# Shaping a nanobody against a Teredinibacter glutaredoxin

The target is a glutaredoxin family protein from Teredinibacter. Its site combines helical surface with neighboring loops and carries both positive and negative charges.

Target sequence: MTASNQPFDHLTLYHSPTCGYCMRVYRALDTMQIKIGGANVASDYDARQLLRSQGGKTQVPALRIEHGNGKVQWMYESLDIINYLKTFKKSIAQ

Starting nanobody (VHH): DVQLVESGGGLVQPGGSLRLSCAASESILSIFALAWYRQGPGEQRELVAVIFTDGDTDYADSVKGRFTISRDNAKNMVYLLMSNLRPEDTAVYYCNRDDSKPWGQGTQVTVSS

All structures and binding effects here are computed, and none has been tested experimentally. Numbering runs sequentially along each chain, without an antibody scheme.

Each round alters the parent sequence, meaning the best design so far. Mutated residues always belong to the binder, and their contact partners to the target. CDR1, CDR2 and CDR3 are the nanobody's binding loops.

## CDR3 and the charged patch

Round 1 puts isoleucine in place of Val50, glycine in place of Arg97 and valine in place of Ser100. The originals respectively touch the target's Leu79, form a salt bridge with Asp80 and hydrogen-bond to Glu77. Is this likely to make the binder stickier?

Result: No, predicted binding is about unchanged, so the parent sequence stays. The binder sits differently, with Ile50 against target Gly20 and no steady partner for Gly97 or Val100. The shift may offset the lost contacts.

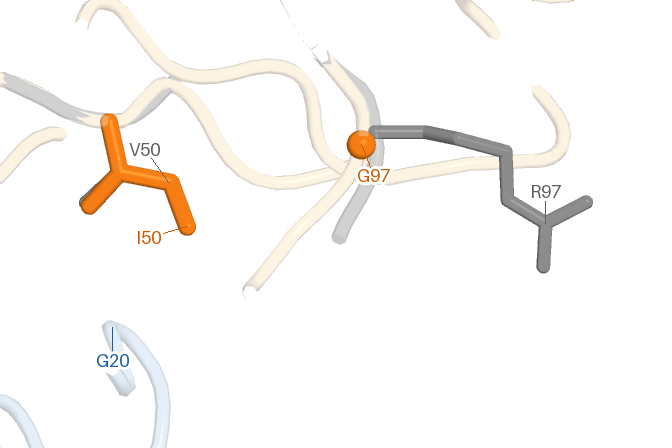
Isoleucine in place of Val50 and glycine in place of Arg97, with target Gly20; old side chains are gray, new ones orange and target residues blue. Only one of the repeated predictions is pictured each time, with dashes for its possible hydrogen bonds; the description keeps to bonds found in a majority of the models.

Round 2 puts arginine in place of Asp98, which lies near the acidic Glu77 and Asp80, and tyrosine in place of Asp99, which touches Tyr21 and pairs with Arg24. Should these mutations be avoided?

Result: Yes, predicted binding drops. No reliable arrangement emerges, but losing the Arg24 salt bridge may outweigh any relief of repulsion.

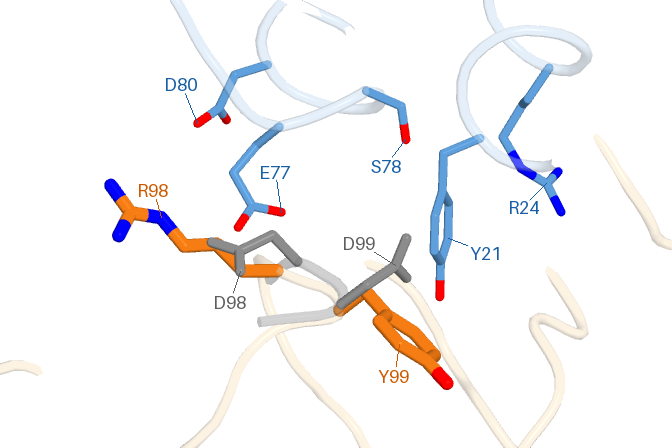
Arginine at 98 and tyrosine at 99, with target Tyr21, Arg24 and Glu77.

## CDR1 and CDR2 along the helix

Round 3 tries lysine in place of Phe32, glutamine in place of Asp54 and lysine in place of Asp98. Phe32 grazes Asp80, Asp54 pairs with Lys90, and Asp98 touches Glu77. Is the binder expected to be weaker or stronger?

Result: Much weaker in the prediction, with its placement uncertain. The added positive charge may suit the target's nearby lysines and arginine poorly.

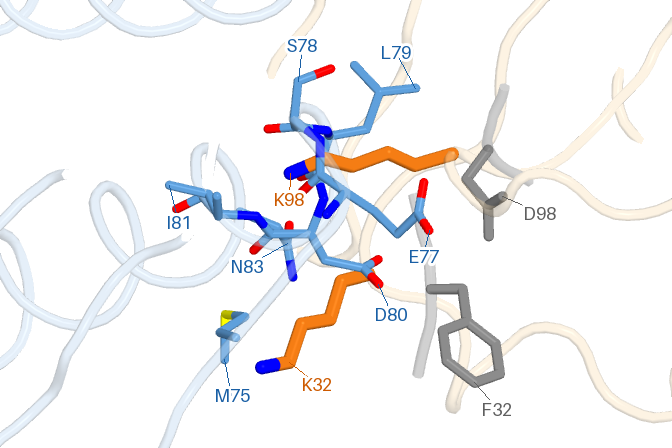
Lysines at 32 and 98, with target Glu77, Asp80 and Asn83.

Round 4 puts methionine in place of Phe32, isoleucine in place of Phe52 and alanine in place of Thr53. Phe32 skims Asp80, Phe52 rests against Ile82, Asn83 and Lys86, and Thr53 hydrogen-bonds to Asn83. Is this variant predicted to bind more tightly, and so worth synthesizing?

Result: No, it is predicted to bind far worse. Its contacts are unresolved, though losing both a broad ring and a hydroxyl plausibly loosens the hold on the helix.

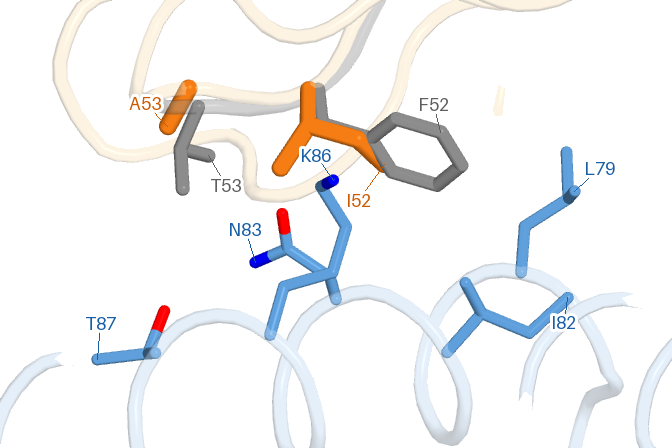
Isoleucine at 52 and alanine at 53, with target Ile82, Asn83 and Lys86.

Round 5 brings phenylalanine in place of Ala35, glutamine in place of Phe52 and tryptophan in place of Asp54. Ala35 brushes Leu79, Phe52 covers Ile82, and Asp54 pairs with Lys90. Is the binder likely to become stickier?

Result: No, it is expected to be far less sticky. It finds no convincing fit, perhaps because ring packing at 52 disappears while bulk arrives elsewhere.

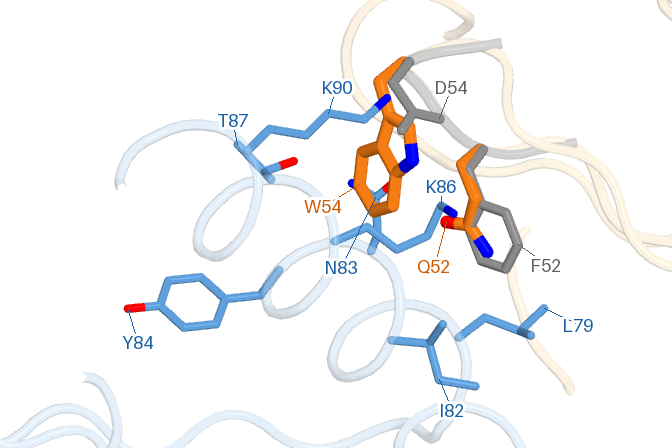
Glutamine at 52 and tryptophan at 54, with target Ile82, Lys86 and Lys90.

Round 6 puts leucine in place of Ala33, which just reaches Asn83, and tyrosine in place of Asp99, the partner of Arg24. Should this pair be avoided?

Result: Yes, computed binding drops sharply, and the binder's position is unclear. Leucine may crowd the helix, while tyrosine cannot supply aspartate's charge.

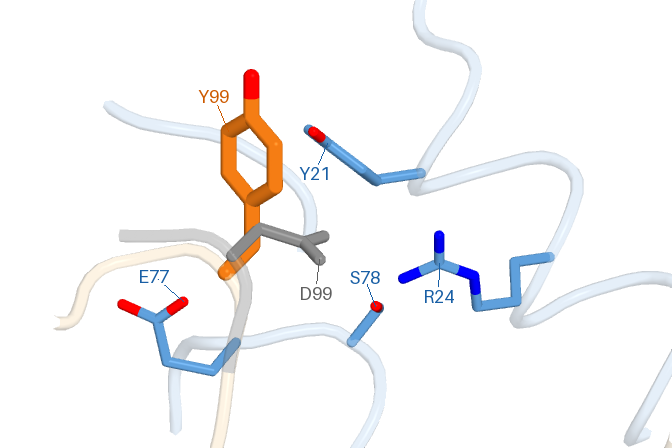
Tyrosine in place of Asp99, with target Tyr21 and Arg24.

## The acidic side chains of CDR2 and CDR3

Round 7 tries leucine in place of Asp99 and lysine in place of Ser100, whose polar partners are Arg24 and Glu77 respectively. Weaker or stronger in the model?

Result: Far weaker, by prediction, without a dependable structure. Lysine could in principle pair with Glu77, but apparently nothing compensates for the lost bonds.

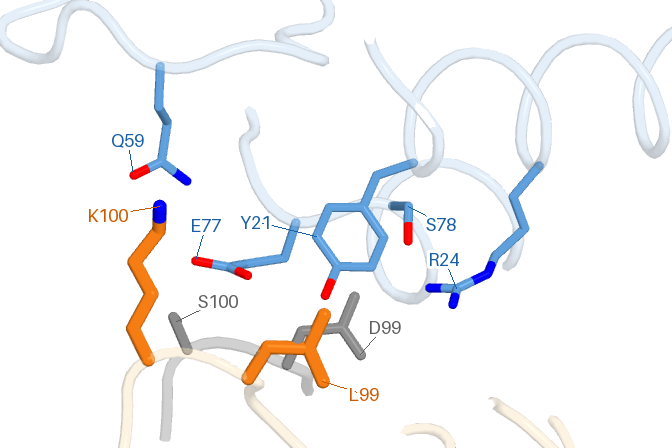
Leucine at 99 and lysine at 100, with target Arg24 and Glu77.

Round 8 puts leucine in place of Phe52, glutamate in place of Asp54 and valine in place of Asp99. The ring lies on Ile82, and the aspartates pair with Lys90 and Arg24. Does its predicted binding make this variant worth producing?

Result: No, it is expected to bind much worse. New contacts cannot be assigned, but the missing ring and the missing charge at 99 are plausible causes.

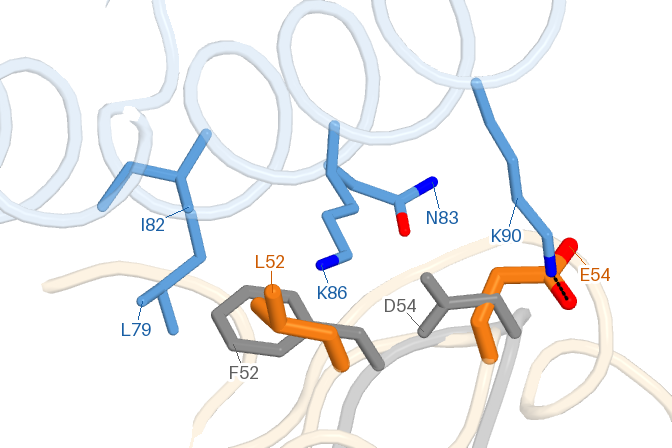
Leucine at 52 and glutamate at 54, with target Ile82, Lys86 and Lys90.

Round 9 uses methionine in place of Ala35, glutamine in place of Thr53 and isoleucine in place of Asp99. The originals respectively brush Leu79, hydrogen-bond to Asn83 and pair with Arg24. Is a stickier binder likely?

Result: No, computed binding is about unchanged, and the parent sequence remains. The binder docks differently: Met35 meets target Gly20, Gln53 hydrogen-bonds to Tyr21, and Ile99 touches Thr18. This alternative fit may explain why losing Asp99 is tolerated here.

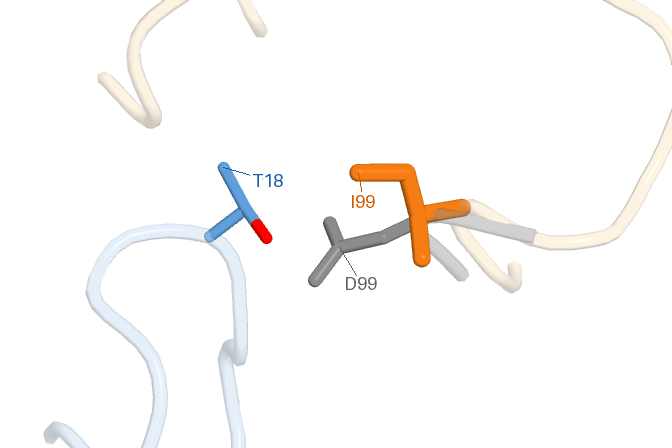
Isoleucine in place of Asp99, with target Thr18.

Round 10 puts valine in place of Thr53, tyrosine in place of Asp54 and proline in place of Asp98. Their partners are Asn83, Lys90 and Glu77 respectively. Should this combination be avoided?

Result: Yes, predicted binding falls steeply, with no trustworthy placement. Valine lacks threonine's hydroxyl and proline may distort CDR3, though no single cause is isolated.

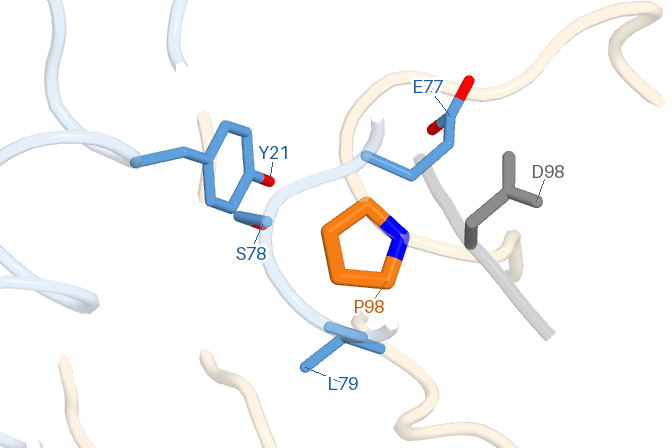
Proline in place of Asp98, with target Glu77, Ser78 and Leu79.

Round 11 tries glutamate in place of Asp56, glutamine in place of Arg97 and glutamate in place of Asp99. All three originals form salt bridges: Asp56 with Lys86 and Lys90, Arg97 with Asp80, and Asp99 with Arg24. Is weaker or stronger binding expected?

Result: Much weaker binding is predicted, and the geometry is uncertain. One charge is gone, and the longer acids may fit their partners poorly.

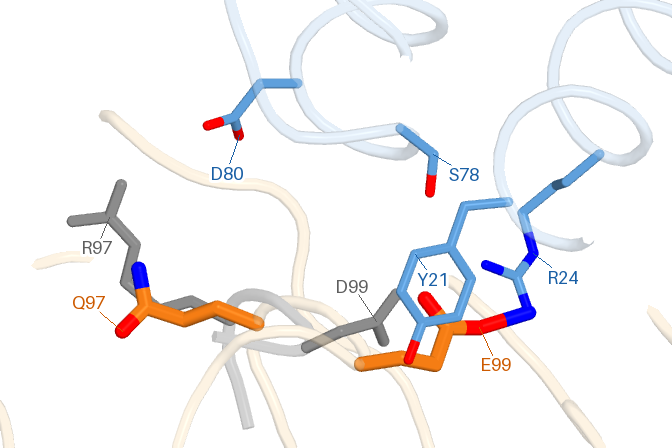
Glutamine at 97 and glutamate at 99, with target Arg24 and Asp80.

## CDR2 and the end of CDR3

Round 12 puts glutamate in place of Phe52, serine in place of Asp54 and glutamine in place of Asp56. Together the originals cover Ile82 and Asn83 and pair with Lys86 and Lys90. Is this worth synthesizing, judging by its predicted grip on the target?

Result: No, it is predicted to bind far worse. No clear fit emerges, possibly because a charge lands beside hydrophobic Ile82 while existing salt bridges vanish.

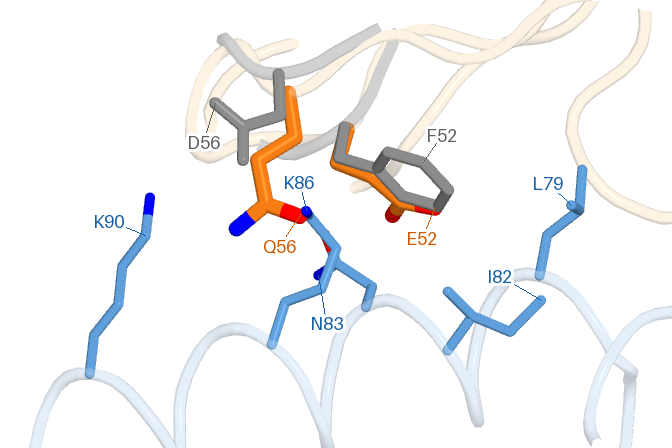
Glutamate at 52 and glutamine at 56, with target Ile82, Lys86 and Lys90.

Round 13 brings tyrosine in place of Phe52, arginine in place of Ser100 and tyrosine in place of Lys101. Phe52 rests on Ile82, Asn83 and Lys86, Ser100 hydrogen-bonds to Glu77, and Lys101 lacks a steady partner. Is this likely to make the binder stickier?

Result: Yes, it is predicted to be far stickier, and all three mutations enter the parent sequence. Tyr52 preserves the ring's contacts. Arg100 forms a salt bridge with Glu77, lies against Tyr21 and hydrogen-bonds to the Val60 backbone. Tyr101 touches Glu77 and hydrogen-bonds to Asp80, while binder Asp98 gains a hydrogen bond to Ser78. The wider network plausibly explains the gain, although no single mutation can be credited.

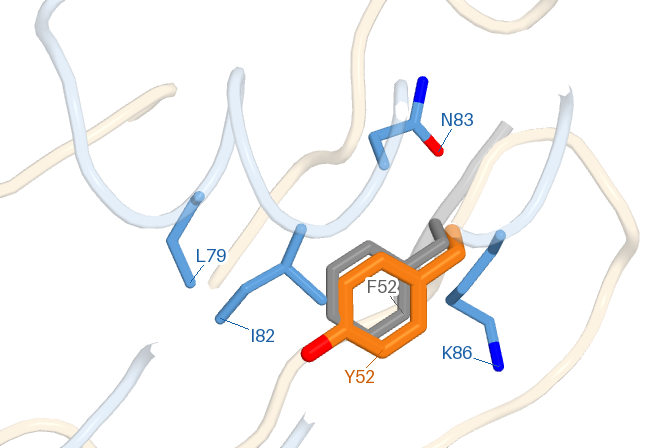
Tyrosine in place of Phe52, with target Ile82, Asn83 and Lys86.

Round 14 puts serine in place of Thr53, which touches and hydrogen-bonds to Asn83, and glutamate in place of Asp54, which pairs with Lys90. Should these mutations be avoided?

Result: No, they boost predicted binding, and both are carried forward. Ser53 keeps the hydrogen bonds, Glu54 leaves Lys90 to rest against Lys86, and the backbone of binder Ile31 now bonds to Asn83. The loops may settle more comfortably around that target residue.

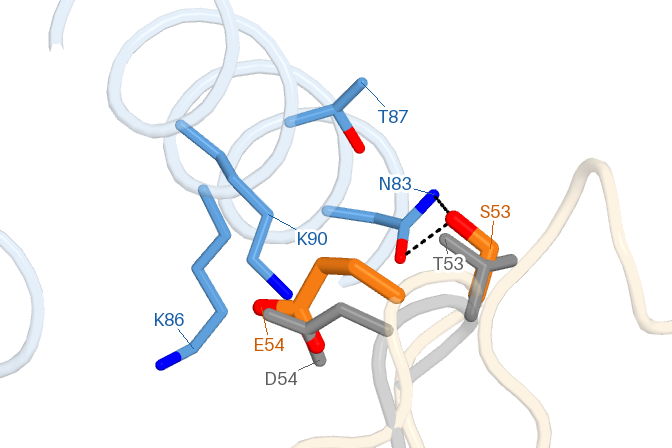
Serine at 53 and glutamate at 54, with target Asn83, Lys86 and Lys90.

## Around the target's Glu77, Asp80 and Asn83

Round 15 tries aspartate in place of Glu54, serine in place of Arg100 and arginine in place of Tyr101. Glu54 touches Lys86, and Tyr101 meets Glu77 and Asp80. Arg100 now reaches Tyr21, Gln59, Glu77 and the backbones of Val60 and Tyr76. Weaker or stronger in the model?

Result: Far weaker, by prediction. Asp54 pairs with Lys86 and Lys90, Arg101 pairs with Asp80, and binder Asp99 gains a hydrogen bond to Tyr21. However, Ser100 bonds only to Glu77, and binder Asp98 loses a salt bridge it has with Arg24 in the parent sequence. The new charge pairs apparently cannot replace the broader network.

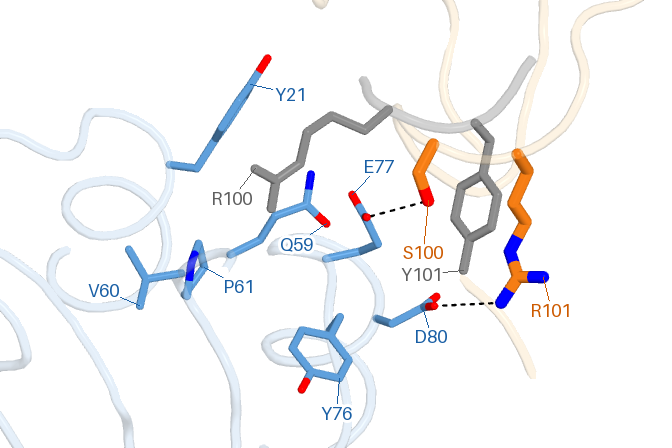
Serine at 100 and arginine at 101, with target Tyr21, Val60, Glu77 and Asp80.

Round 16 puts glutamine in place of Arg97, phenylalanine in place of Asp99 and methionine in place of Arg100. The originals pair with Asp80, Arg24 and Glu77 respectively. Is the variant expected to bind more tightly, and therefore worth making?

Result: No, it is predicted to bind much worse. It cannot be placed reliably, plausibly because CDR3 no longer complements the target's charges.

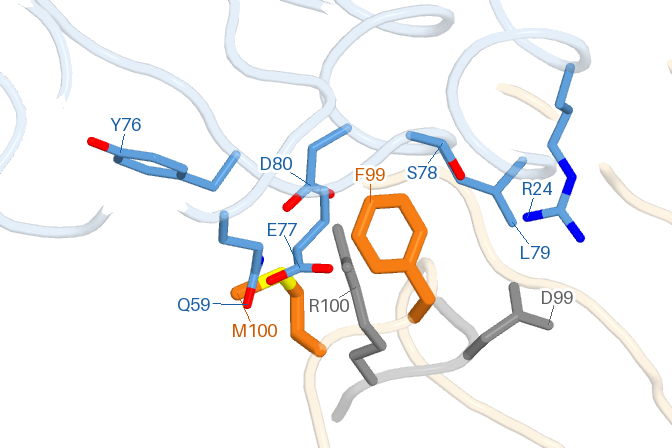
Phenylalanine at 99 and methionine at 100, with target Arg24, Gln59 and Glu77.

Round 17 uses serine in place of Phe32, which grazes Asp80 and Asn83, and arginine in place of Tyr101, which meets Glu77 and Asp80. Is a stickier binder likely?

Result: No, it is expected to be far less sticky, with contacts unresolved. Either ring could matter, Tyr101 through direct contact or Phe32 by supporting its loop.

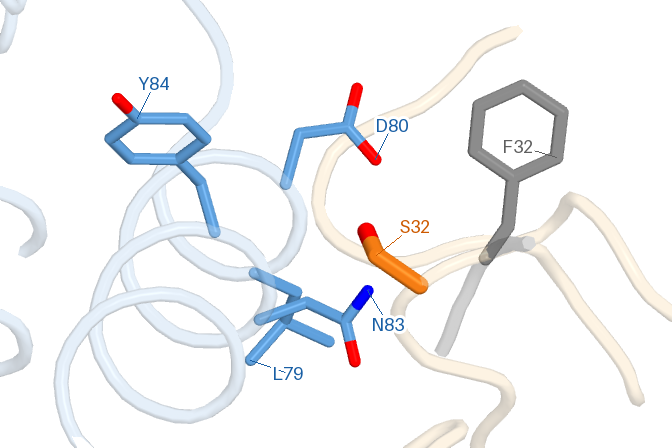
Serine in place of Phe32, with target Asp80 and Asn83.

Round 18 puts methionine in place of Arg97, glutamate in place of Asp98 and serine in place of Asp99. Arg97 pairs with Asp80, both binder aspartates pair with Arg24, and Asp98 also hydrogen-bonds to Ser78 and the Leu79 backbone. Should this set be avoided?

Result: Yes, modeled binding drops greatly, and no arrangement is convincing. Two charges disappear, and glutamate may be too long for Asp98's hydrogen bonds.

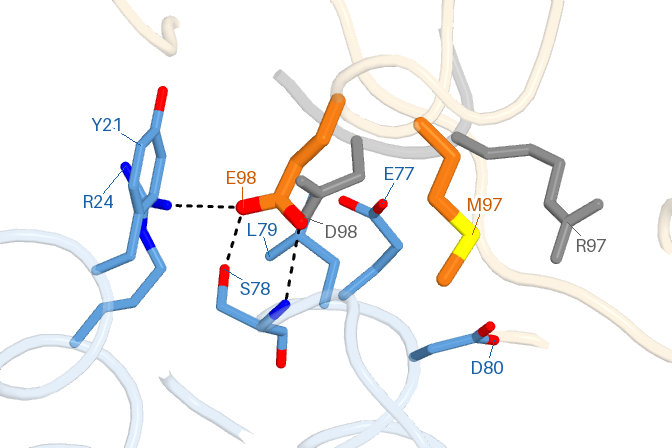
Methionine at 97 and glutamate at 98, with target Arg24, Ser78 and Asp80.

Round 19 tries histidine in place of Ala33, now resting on Asn83, and aspartate in place of Glu54, which touches Lys86. Is weaker or stronger binding expected?

Result: Far weaker binding is predicted. His33 touches Leu79 and hydrogen-bonds to Asp80, Asp54 pairs with Lys90, and binder Arg100 gains a salt bridge with Asp80. Yet binder Asp98 loses bonds to Arg24, Ser78 and the Leu79 backbone and approaches the like-charged Asp80. That disruption may outweigh the additions.

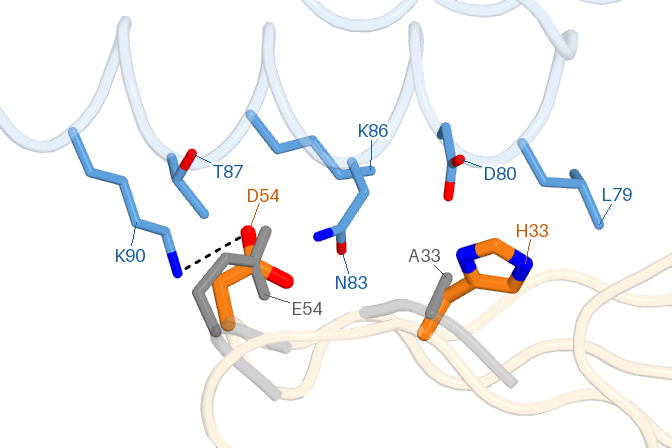
Histidine at 33 and aspartate at 54, with target Leu79, Asp80 and Lys90.

## The whole interface

The best design comes from round 14 and is predicted to bind far better than the start. It carries the new residues Tyr52, Ser53, Glu54, Arg100 and Tyr101.

Final sequence: DVQLVESGGGLVQPGGSLRLSCAASESILSIFALAWYRQGPGEQRELVAVIYSEGDTDYADSVKGRFTISRDNAKNMVYLLMSNLRPEDTAVYYCNRDDRYPWGQGTQVTVSS

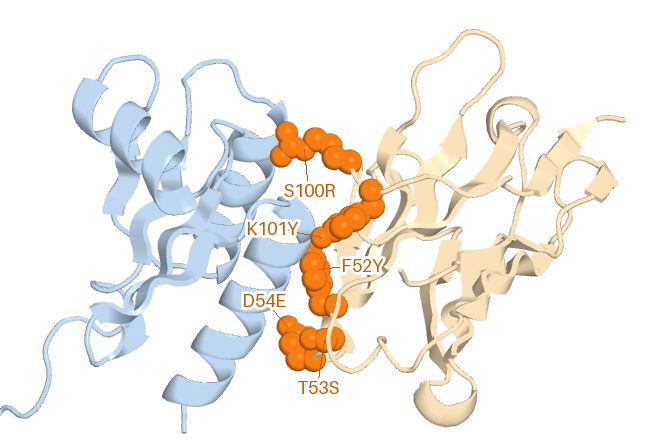
The final complex, with the target pale blue, the binder pale orange and side chains that differ from the start as orange spheres.

Along the target's helix, the predictions favor an aromatic ring at binder position 52 over Ile82, a small hydroxyl side chain at 53 beside Asn83, and Glu54 and Asp56 against Lys86. The binder's small Ala33 and hydrophobic Val50 complete this face.

In CDR3, they favor matched charges: Arg97 for the target's Asp80, short acids at 98 and 99 for its Arg24, and a long arginine at 100 that reaches Glu77 and nearby backbone. Tyrosine at 101 adds packing and a hydrogen bond.

They disfavor combinations that remove the ring at 52, enlarge position 33 or strip CDR3 of these charges, which at best breaks even in a different binding arrangement. New salt bridges do not ensure a predicted gain when the network around binder Asp98 suffers. Because every round changes several residues, these preferences for individual positions remain inferences.